# Side-chain changes in a minibinder against a T9SS type A sorting domain

The binder covered a patch of β-strands and adjoining loops on its target, a T9SS type A sorting domain-containing protein. This surface mixed nonpolar side chains with charged ones and exposed backbone. The binder was a three-helix miniprotein of 74 residues. None of the designs was made or assayed, so all structures and effects on binding are computed predictions.

Target sequence: MPDIGADETDIISGIEPVSTTTIPNDYNLYQNYPNPFNPSTTIEFALPAPGFVTLSIFNILGEKVATLVSENLVAGNYKYHWNAKGMTSGVYLYKLEAGNNILVRKMILLR

Starting binder: DEEEEEEEEEEFKELYKAAKELFKKYGLDPELLKILKKRYEEYRKSGNYSSDEIFSSMWLSIQRLKPLLEKLAQ

In silico complex, binder last:
Amino acid sequence: MPDIGADETDIISGIEPVSTTTIPNDYNLYQNYPNPFNPSTTIEFALPAPGFVTLSIFNILGEKVATLVSENLVAGNYKYHWNAKGMTSGVYLYKLEAGNNILVRKMILLR
Amino acid sequence: DEEEEEEEEEEFKELYKAAKELFKKYGLDPELLKILKKRYEEYRKSGNYSSDEIFSSMWLSIQRLKPLLEKLAQ
């Protein structure tokens, strides 16, 4: 039987779908740009939910060479800049760790 | 000392073999392994590390590379 309480209009309004066009539907790690880069590039990623996030960069030998993100972030789309000044030309890997997700991509530094 | 140089050469060959096997398994160009020798020499020339410390550090880094390459392949 439906509840005839006066607060039903507020509850129904709160139940209606909220637009999420600015909030991502899934975890995504995008290809850096520019790629190849010299010496700076931008890394983008998407978070559908809040949580602790790390974004780390490794050389092709598995050594961690930078941490761009290590903090709690809200859901959204993010851009982080990396300046690889002093780094050797070559292939680097970047890893996003957020929630139960680990995503890895590669990028090419041409100095 | 010749004996120390031979031990260091053997250690580098082990690092190279491990990295080469991972690169082969995950389809990476073996030309990328040129940086391994350069990185090894950088550690040696710094004067801050013993041969054992260099091998251990680089060996562990190569072993950590495996899960990164697994995710990259997905």
């Amino acid at each position: 039987m439906p509840d005839i309480g006066a607060d039903e209009t507020d509850i129904i309004s709160g139940i209606e779908p909220v637009s999420t066009t600015t909030i991502p539907n899934d975890y995504n790690l995008y290809q850096n740009y520019p790629n190849p880069f010299n010496p700076s590039t931008t890394i983008e990623f998407a978070l559908p939910a809040p949580g602790f996030v790390t974004l780390s960069i490794f050389n092709i030998l598995g050594e961690k060479v930078a941490t761009l993100v290590s903090e709690n972030l809200v859901a959204g789309n993010y851009k982080y800049h990396w300046n690889a000044k002093g780094m050797t030309s070559g292939v680097y890997l970047y890893k996003l760790e957020a929630g139960n997700n680990i995503l890895v991509r590669k990028m090419i530094l041409l100095r | 000392d010749e004996e120390e140089e031979e031990e260091e050469e053997e250690e580098f060959k082990e690092l190279y073999k491990a990295a080469k096997e991972l690169f082969k398994k995950y389809g990476l160009d073996p030309e990328l392994l040129k940086i391994l020798k350069k990185r090894y020499e950088e550690y040696r020339k710094s004067g801050n590390y013993s041969s054992d410390e260099i091998f251990s550090s680089m060996w562990l880094s190569i072993q950590r590379l495996k899960p990164l390459l697994e995710k990259l392949a997905q």

At the outset, binder Phe23 and Leu28 rested against target Ile60, and helix 2 met target Leu61 and Glu63. Helix 3 ran from that same loop across the strands to target Val104 and Lys106. Each round made two changes to the reference, the best design up to that point, and was compared with it.

1. The first round introduced K38H and L69M, and predicted affinity was lower. Binder position 38, in helix 2, had no lasting contact with the target as either lysine or histidine. In helix 3, Met69 only grazed target Leu93, as Leu69 had done. The contacts did not explain the decline, and the starting design remained the reference.

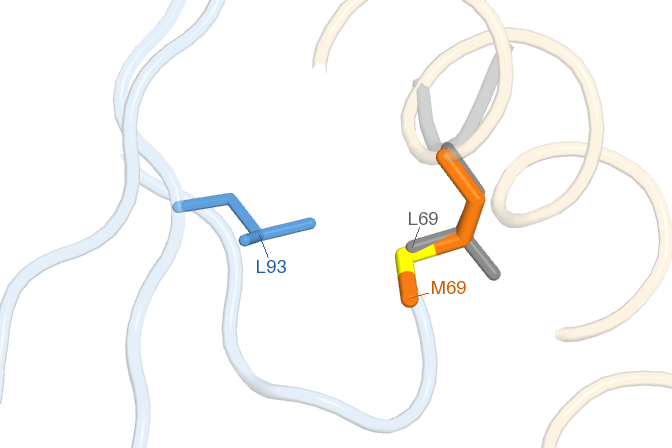
L69M beside target Leu93, with the old side chain in gray, the new one in orange and target residues in blue. The close-ups each come from a single predicted structure, whose polar contacts are dashed; the text goes by what most predictions agree on, which may be fewer bonds.

2. R39A with L72V was predicted to be deleterious. Binder Arg39, in helix 2, had lain against target Leu61 and formed a salt bridge with Glu63, while Leu72, near the end of helix 3, had touched target Val104, Arg105 and Lys106. Neither shorter replacement held a contact, and the binder adopted another pose. Alanine cannot form the charge pair, which may have contributed.

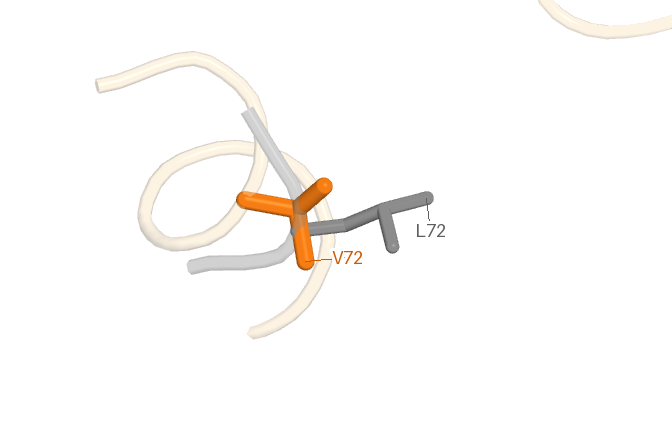
L72V, with the old binder superimposed on the new pose.

3. Combining L68F and L72M lowered predicted affinity. Binder Leu68, in helix 3, had sat among target Phe58, Leu93 and Lys95. In the new model the binder lay differently, and neither Phe68 nor Met72 engaged the target steadily. Both replacements were nonpolar, which suggested that shape mattered on the strands as well as hydrophobicity.

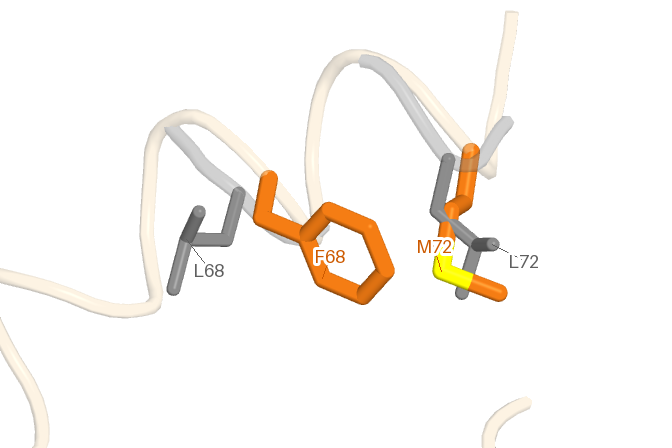
L68F and L72M, with the old binder overlaid on the new pose.

4. With R39Y and L68M, predicted affinity was much lower. Binder Tyr39 still met target Leu61 but, being uncharged, gave up the salt bridge to Glu63. Met68 kept target Phe58 and Leu93 and exchanged Lys95 for Val104. Other contacts shifted too, with binder Leu28 moving from target Ile60 to Lys106. Both replacements of Arg39 had now accompanied a decline, consistent with a useful charge pair, although neither was tried alone.

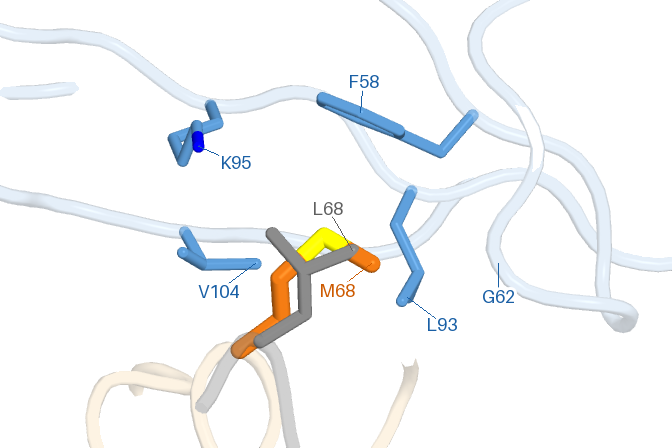
L68M among target Phe58, Gly62, Leu93, Lys95 and Val104.

5. The pair L36Y and S61N was predicted to be beneficial. In helix 2, binder Tyr36 preserved the leucine's contact with target Leu61 and added a hydrogen bond to the backbone of Ile60. Tyrosine plausibly suited this exposed loop by offering both a ring and a hydroxyl. In helix 3, Asn61 lay against target Gly62 and Glu63, as serine had. Binder Tyr43 lost its hydrogen bond to target Glu63, and Leu65 its contact with Leu61, but the design became the reference.

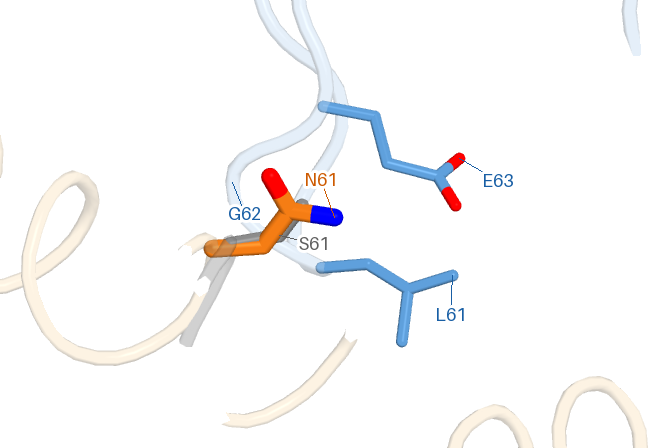
S61N next to target Leu61, Gly62 and Glu63.

6. L28F and N61L together were predicted to be strongly deleterious. Binder Leu28, in the loop after helix 1, had touched target Ile60, and Asn61 had faced Gly62 and Glu63. The pose changed, leaving both new side chains without stable contacts. Extra bulk at position 28, or a nonpolar group beside the target's carboxylate, could have been responsible.

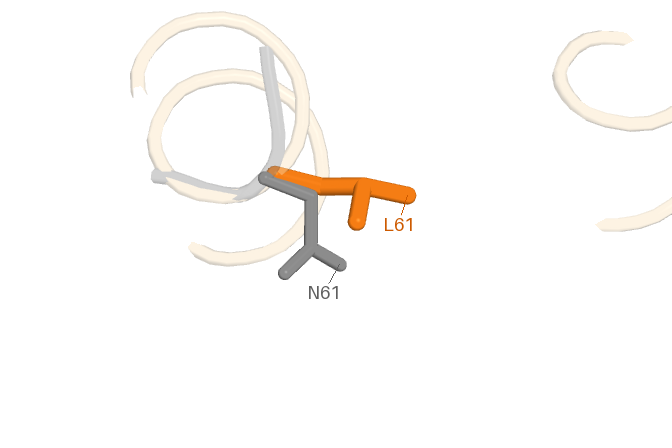
N61L, shown with the old binder aligned to the new pose.

7. Predicted affinity was higher after I35L and K71I. Binder Leu35, in helix 2, met target Leu61 just as isoleucine had. In helix 3, Ile71 retained the lysine's contacts with target Ile102 and Val104 and added Leu103. A branched hydrocarbon probably matched this nonpolar strand better than a charged side chain, though the two changes were not separated. Both were carried forward in the new reference.

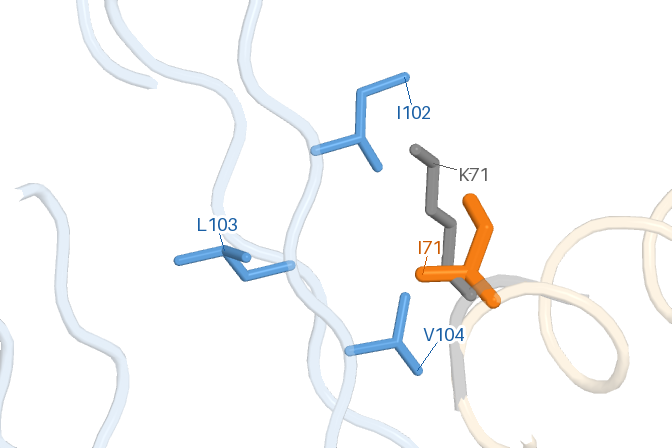
K71I against target Ile102, Leu103 and Val104.

8. E6P with R64N was predicted to be neutral. Binder position 6, early in helix 1, was outside the interface before and after. In the reference, Arg64 of helix 3 leaned on target Phe58 and hydrogen-bonded to the backbone of Gly62, whereas Asn64 did neither. Those interactions therefore seemed dispensable. The reference stayed unchanged.

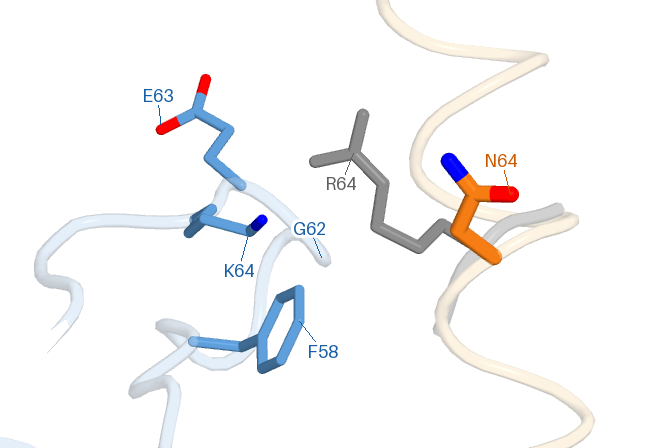
R64N near target Phe58, Gly62, Glu63 and Lys64.

9. After F23W and N61S, predicted affinity fell sharply. Binder Trp23, in helix 1, kept the phenylalanine's contact with target Ile60 and formed a hydrogen bond to its backbone, but Tyr36 lost its own bond there. Ser61 reached target Gly62 but no longer Glu63. The indole may have displaced the tyrosine, so that a new hydrogen bond came at the expense of an existing one.

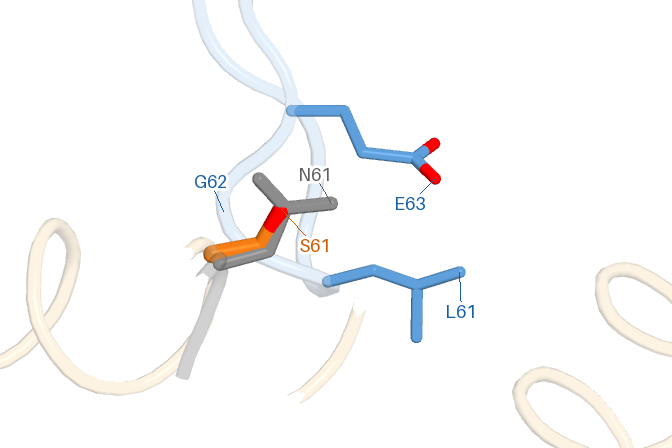
N61S beside target Leu61, Gly62 and Glu63.

10. L69F and L72Y gave a far lower predicted affinity. Binder Leu69 had brushed target Leu93, and Leu72 had spanned Val104 to Lys106. The binder settled in a different position, where neither ring made a persistent contact. Two aromatic groups may have been too bulky for this end of helix 3 to lie against the strands.

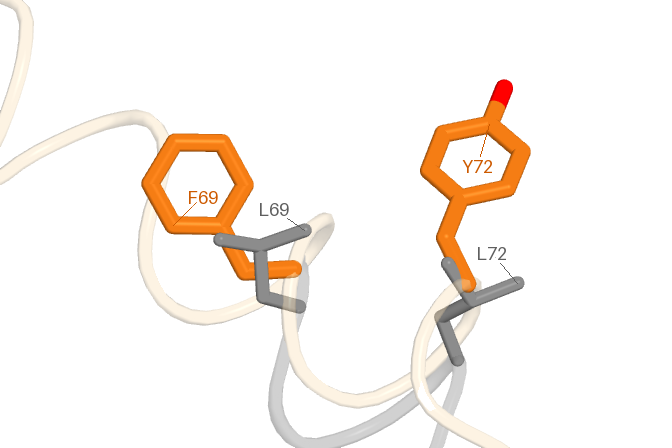
L72Y and L69F, with the old binder superimposed on the new pose.

11. The changes N61D and R64K were predicted to be deleterious. Binder Asp61 stayed against target Gly62 and Glu63, but brought a negative charge close to the glutamate. Lys64 only skimmed target Gly62, losing the arginine's hydrogen bond and its contact with Phe58. Since a similar loss had been tolerated in round 8, charge repulsion was the likelier cause.

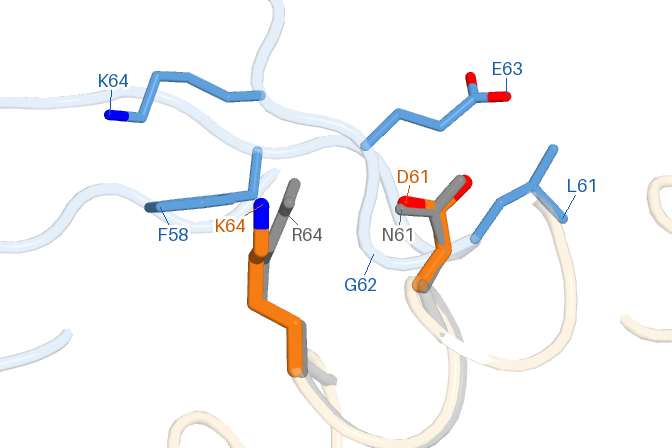
N61D and R64K with target Phe58, Leu61, Gly62, Glu63 and Lys64.

12. Introducing L35F and N61H greatly reduced predicted affinity. Binder Phe35 touched target Ile60 instead of Leu61. His61 gave up target Gly62, lay against Leu61 and Glu63, and hydrogen-bonded to the Leu61 backbone. Meanwhile binder Leu28 and Tyr36 lost their respective contact and hydrogen bond with target Ile60, and Arg64 left Phe58. The larger side chains appeared to have disturbed the fit around the loop.

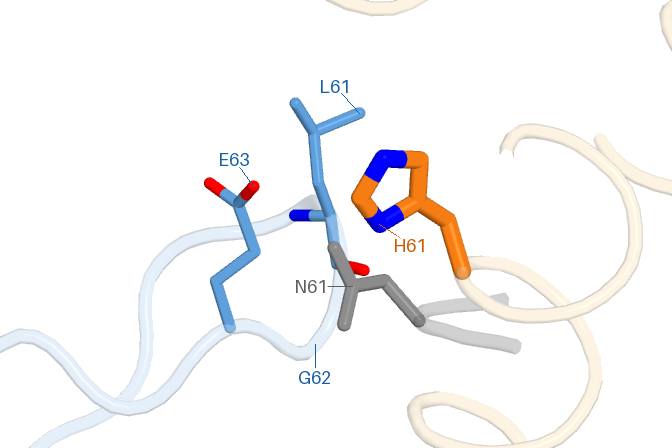
N61H alongside target Leu61, Gly62 and Glu63.

13. L32A with Y36W was predicted to be highly deleterious. Binder Leu32, in helix 2, had rested on target Val91, while alanine made only glancing contact with Ile60 and Leu61. Trp36 still covered target Leu61 but lacked the tyrosine's hydrogen bond to the Ile60 backbone. A nonpolar contact and a polar one disappeared together, and either could have mattered.

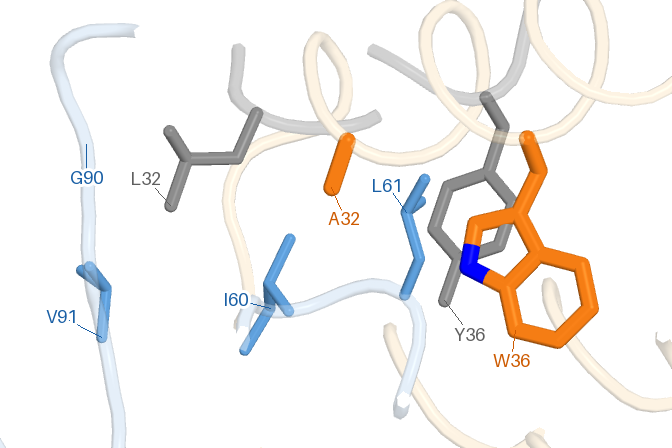
Y36W and L32A with target Ile60, Leu61, Gly90 and Val91.

14. For L65G and L72F, predicted affinity was much lower. Binder Leu65 had touched target Gly62, and Leu72 had covered Val104 to Lys106. The binding pose altered, and neither replacement maintained a contact. Glycine removes the side chain and tends to destabilize a helix, while phenylalanine again placed a ring at position 72, so there were two plausible causes.

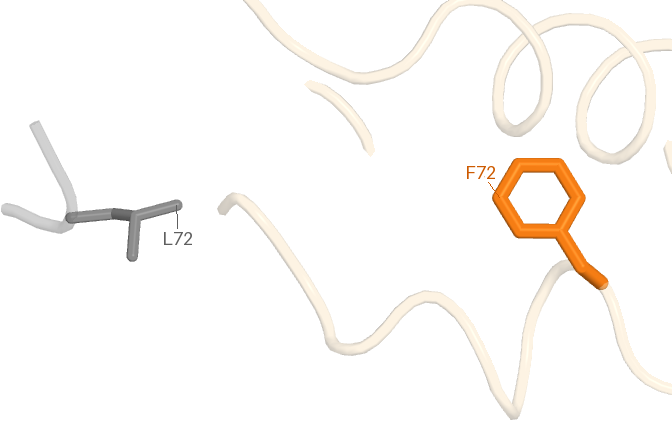
L72F, with the old binder overlaid on the new pose.

15. D52K and R64N left predicted affinity about the same. Binder position 52, in helix 3, stayed clear of the target with either charge. Asn64 just brushed target Gly62, without the arginine's hydrogen bond or its contact with Phe58. This agreed with round 8, and the reference was retained.

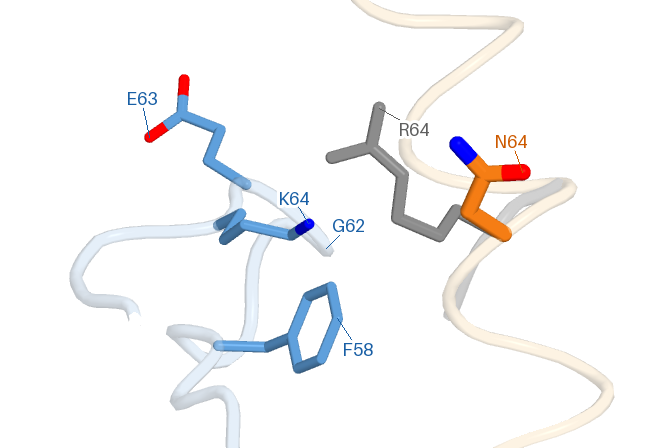
R64N in the vicinity of target Phe58, Gly62, Glu63 and Lys64.

16. A large drop in predicted affinity followed F23M and L35N. Binder Met23 still touched target Ile60, but polar Asn35 lost the leucine's contact with Leu61. Binder Leu28 also parted from target Ile60, and the Tyr36 hydrogen bond disappeared. The nonpolar residues around this loop seemed to work as a cluster, which may have helped to position the tyrosine.

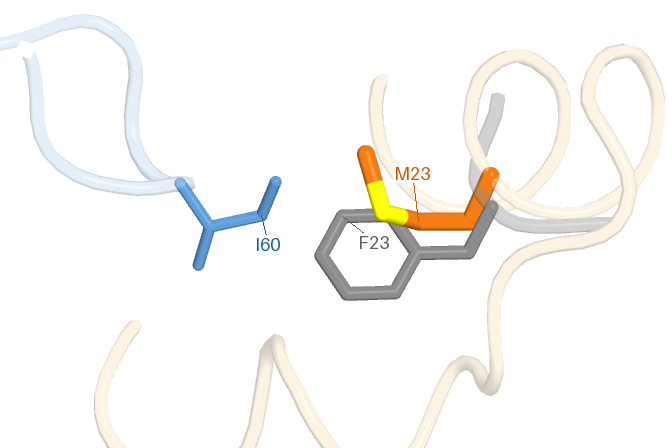
F23M against target Ile60.

17. L35F paired with R64Q was predicted to be neutral, and was not adopted. Binder Phe35 met target Thr88 in place of Leu61. Gln64 kept the contact with target Phe58 but not the hydrogen bond to Gly62. Phenylalanine could thus be accommodated at position 35, which suggested that His61, alone or together with Phe35, had caused the decline in round 12.

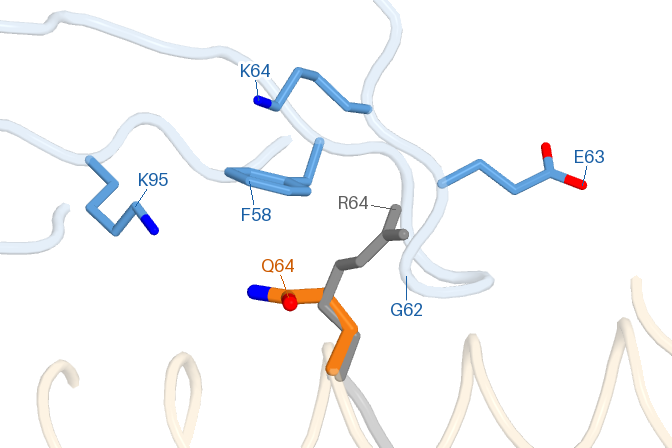
R64Q near target Phe58, Gly62, Glu63, Lys64 and Lys95.

18. With P67E and L72A, predicted affinity was higher. Binder position 67 made no steady target contact as either residue, but removing a proline may have regularized helix 3. Ala72 kept only target Val104 of the leucine's three partners. Binder Leu69 now sat firmly on target Leu93, Leu68 shifted from Leu93 to Val104, and Leu32 gained Gly90, while Leu65 lost Gly62. The helix appeared to have reseated on the strands, through either change or both, and this design became the reference.

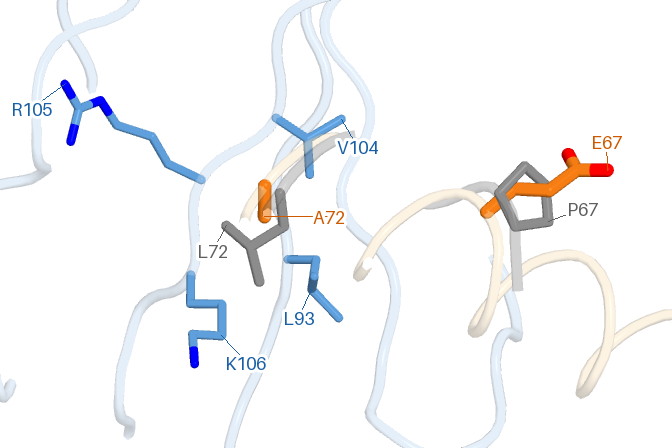
L72A and P67E with target Leu93, Val104, Arg105 and Lys106.

The design from round 18 was the best overall. It carried I35L, L36Y, S61N, P67E, K71I and L72A, its interface was modelled with confidence, and its predicted affinity was far higher than that of the starting binder.

Final binder: DEEEEEEEEEEFKELYKAAKELFKKYGLDPELLKLYKKRYEEYRKSGNYSSDEIFSSMWLNIQRLKELLEIAAQ

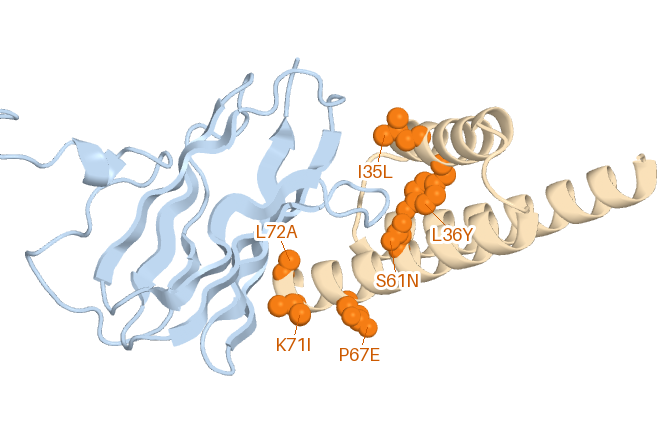
The final complex, with the target in pale blue, the binder in pale orange and side chains that differ from the start as orange spheres.

At the target's Ile60–Glu63 loop, the predictions favored a nonpolar cluster supported by specific polar interactions. Binder Phe23, Leu28 and Leu65 surrounded target Ile60, Tyr36 bonded to its backbone and covered Leu61, and Arg39 paired with Glu63. Binder position 61 did best with a small, neutral, polar asparagine. Position 35 accepted leucine or phenylalanine, and Leu35 lay by target Thr88 in the final model. Position 64 tolerated asparagine or glutamine despite the loss of the arginine's hydrogen bond.

On the strands, the predictions favored aliphatic side chains: binder Leu32 on target Gly90 and Val91, Leu68 on Phe58, Lys95 and Val104, Leu69 on Leu93, and Ile71 along Ile102 to Val104. Position 72 kept the pose as leucine or, alongside Glu67, as alanine. Because changes came in pairs, individual effects remained inferences. With that caution, the predictions argued against aromatic rings at binder positions 68, 69 and 72, glycine at 65, a negative charge beside target Glu63, and changes that cost the Arg39 salt bridge or the Tyr36 hydrogen bond.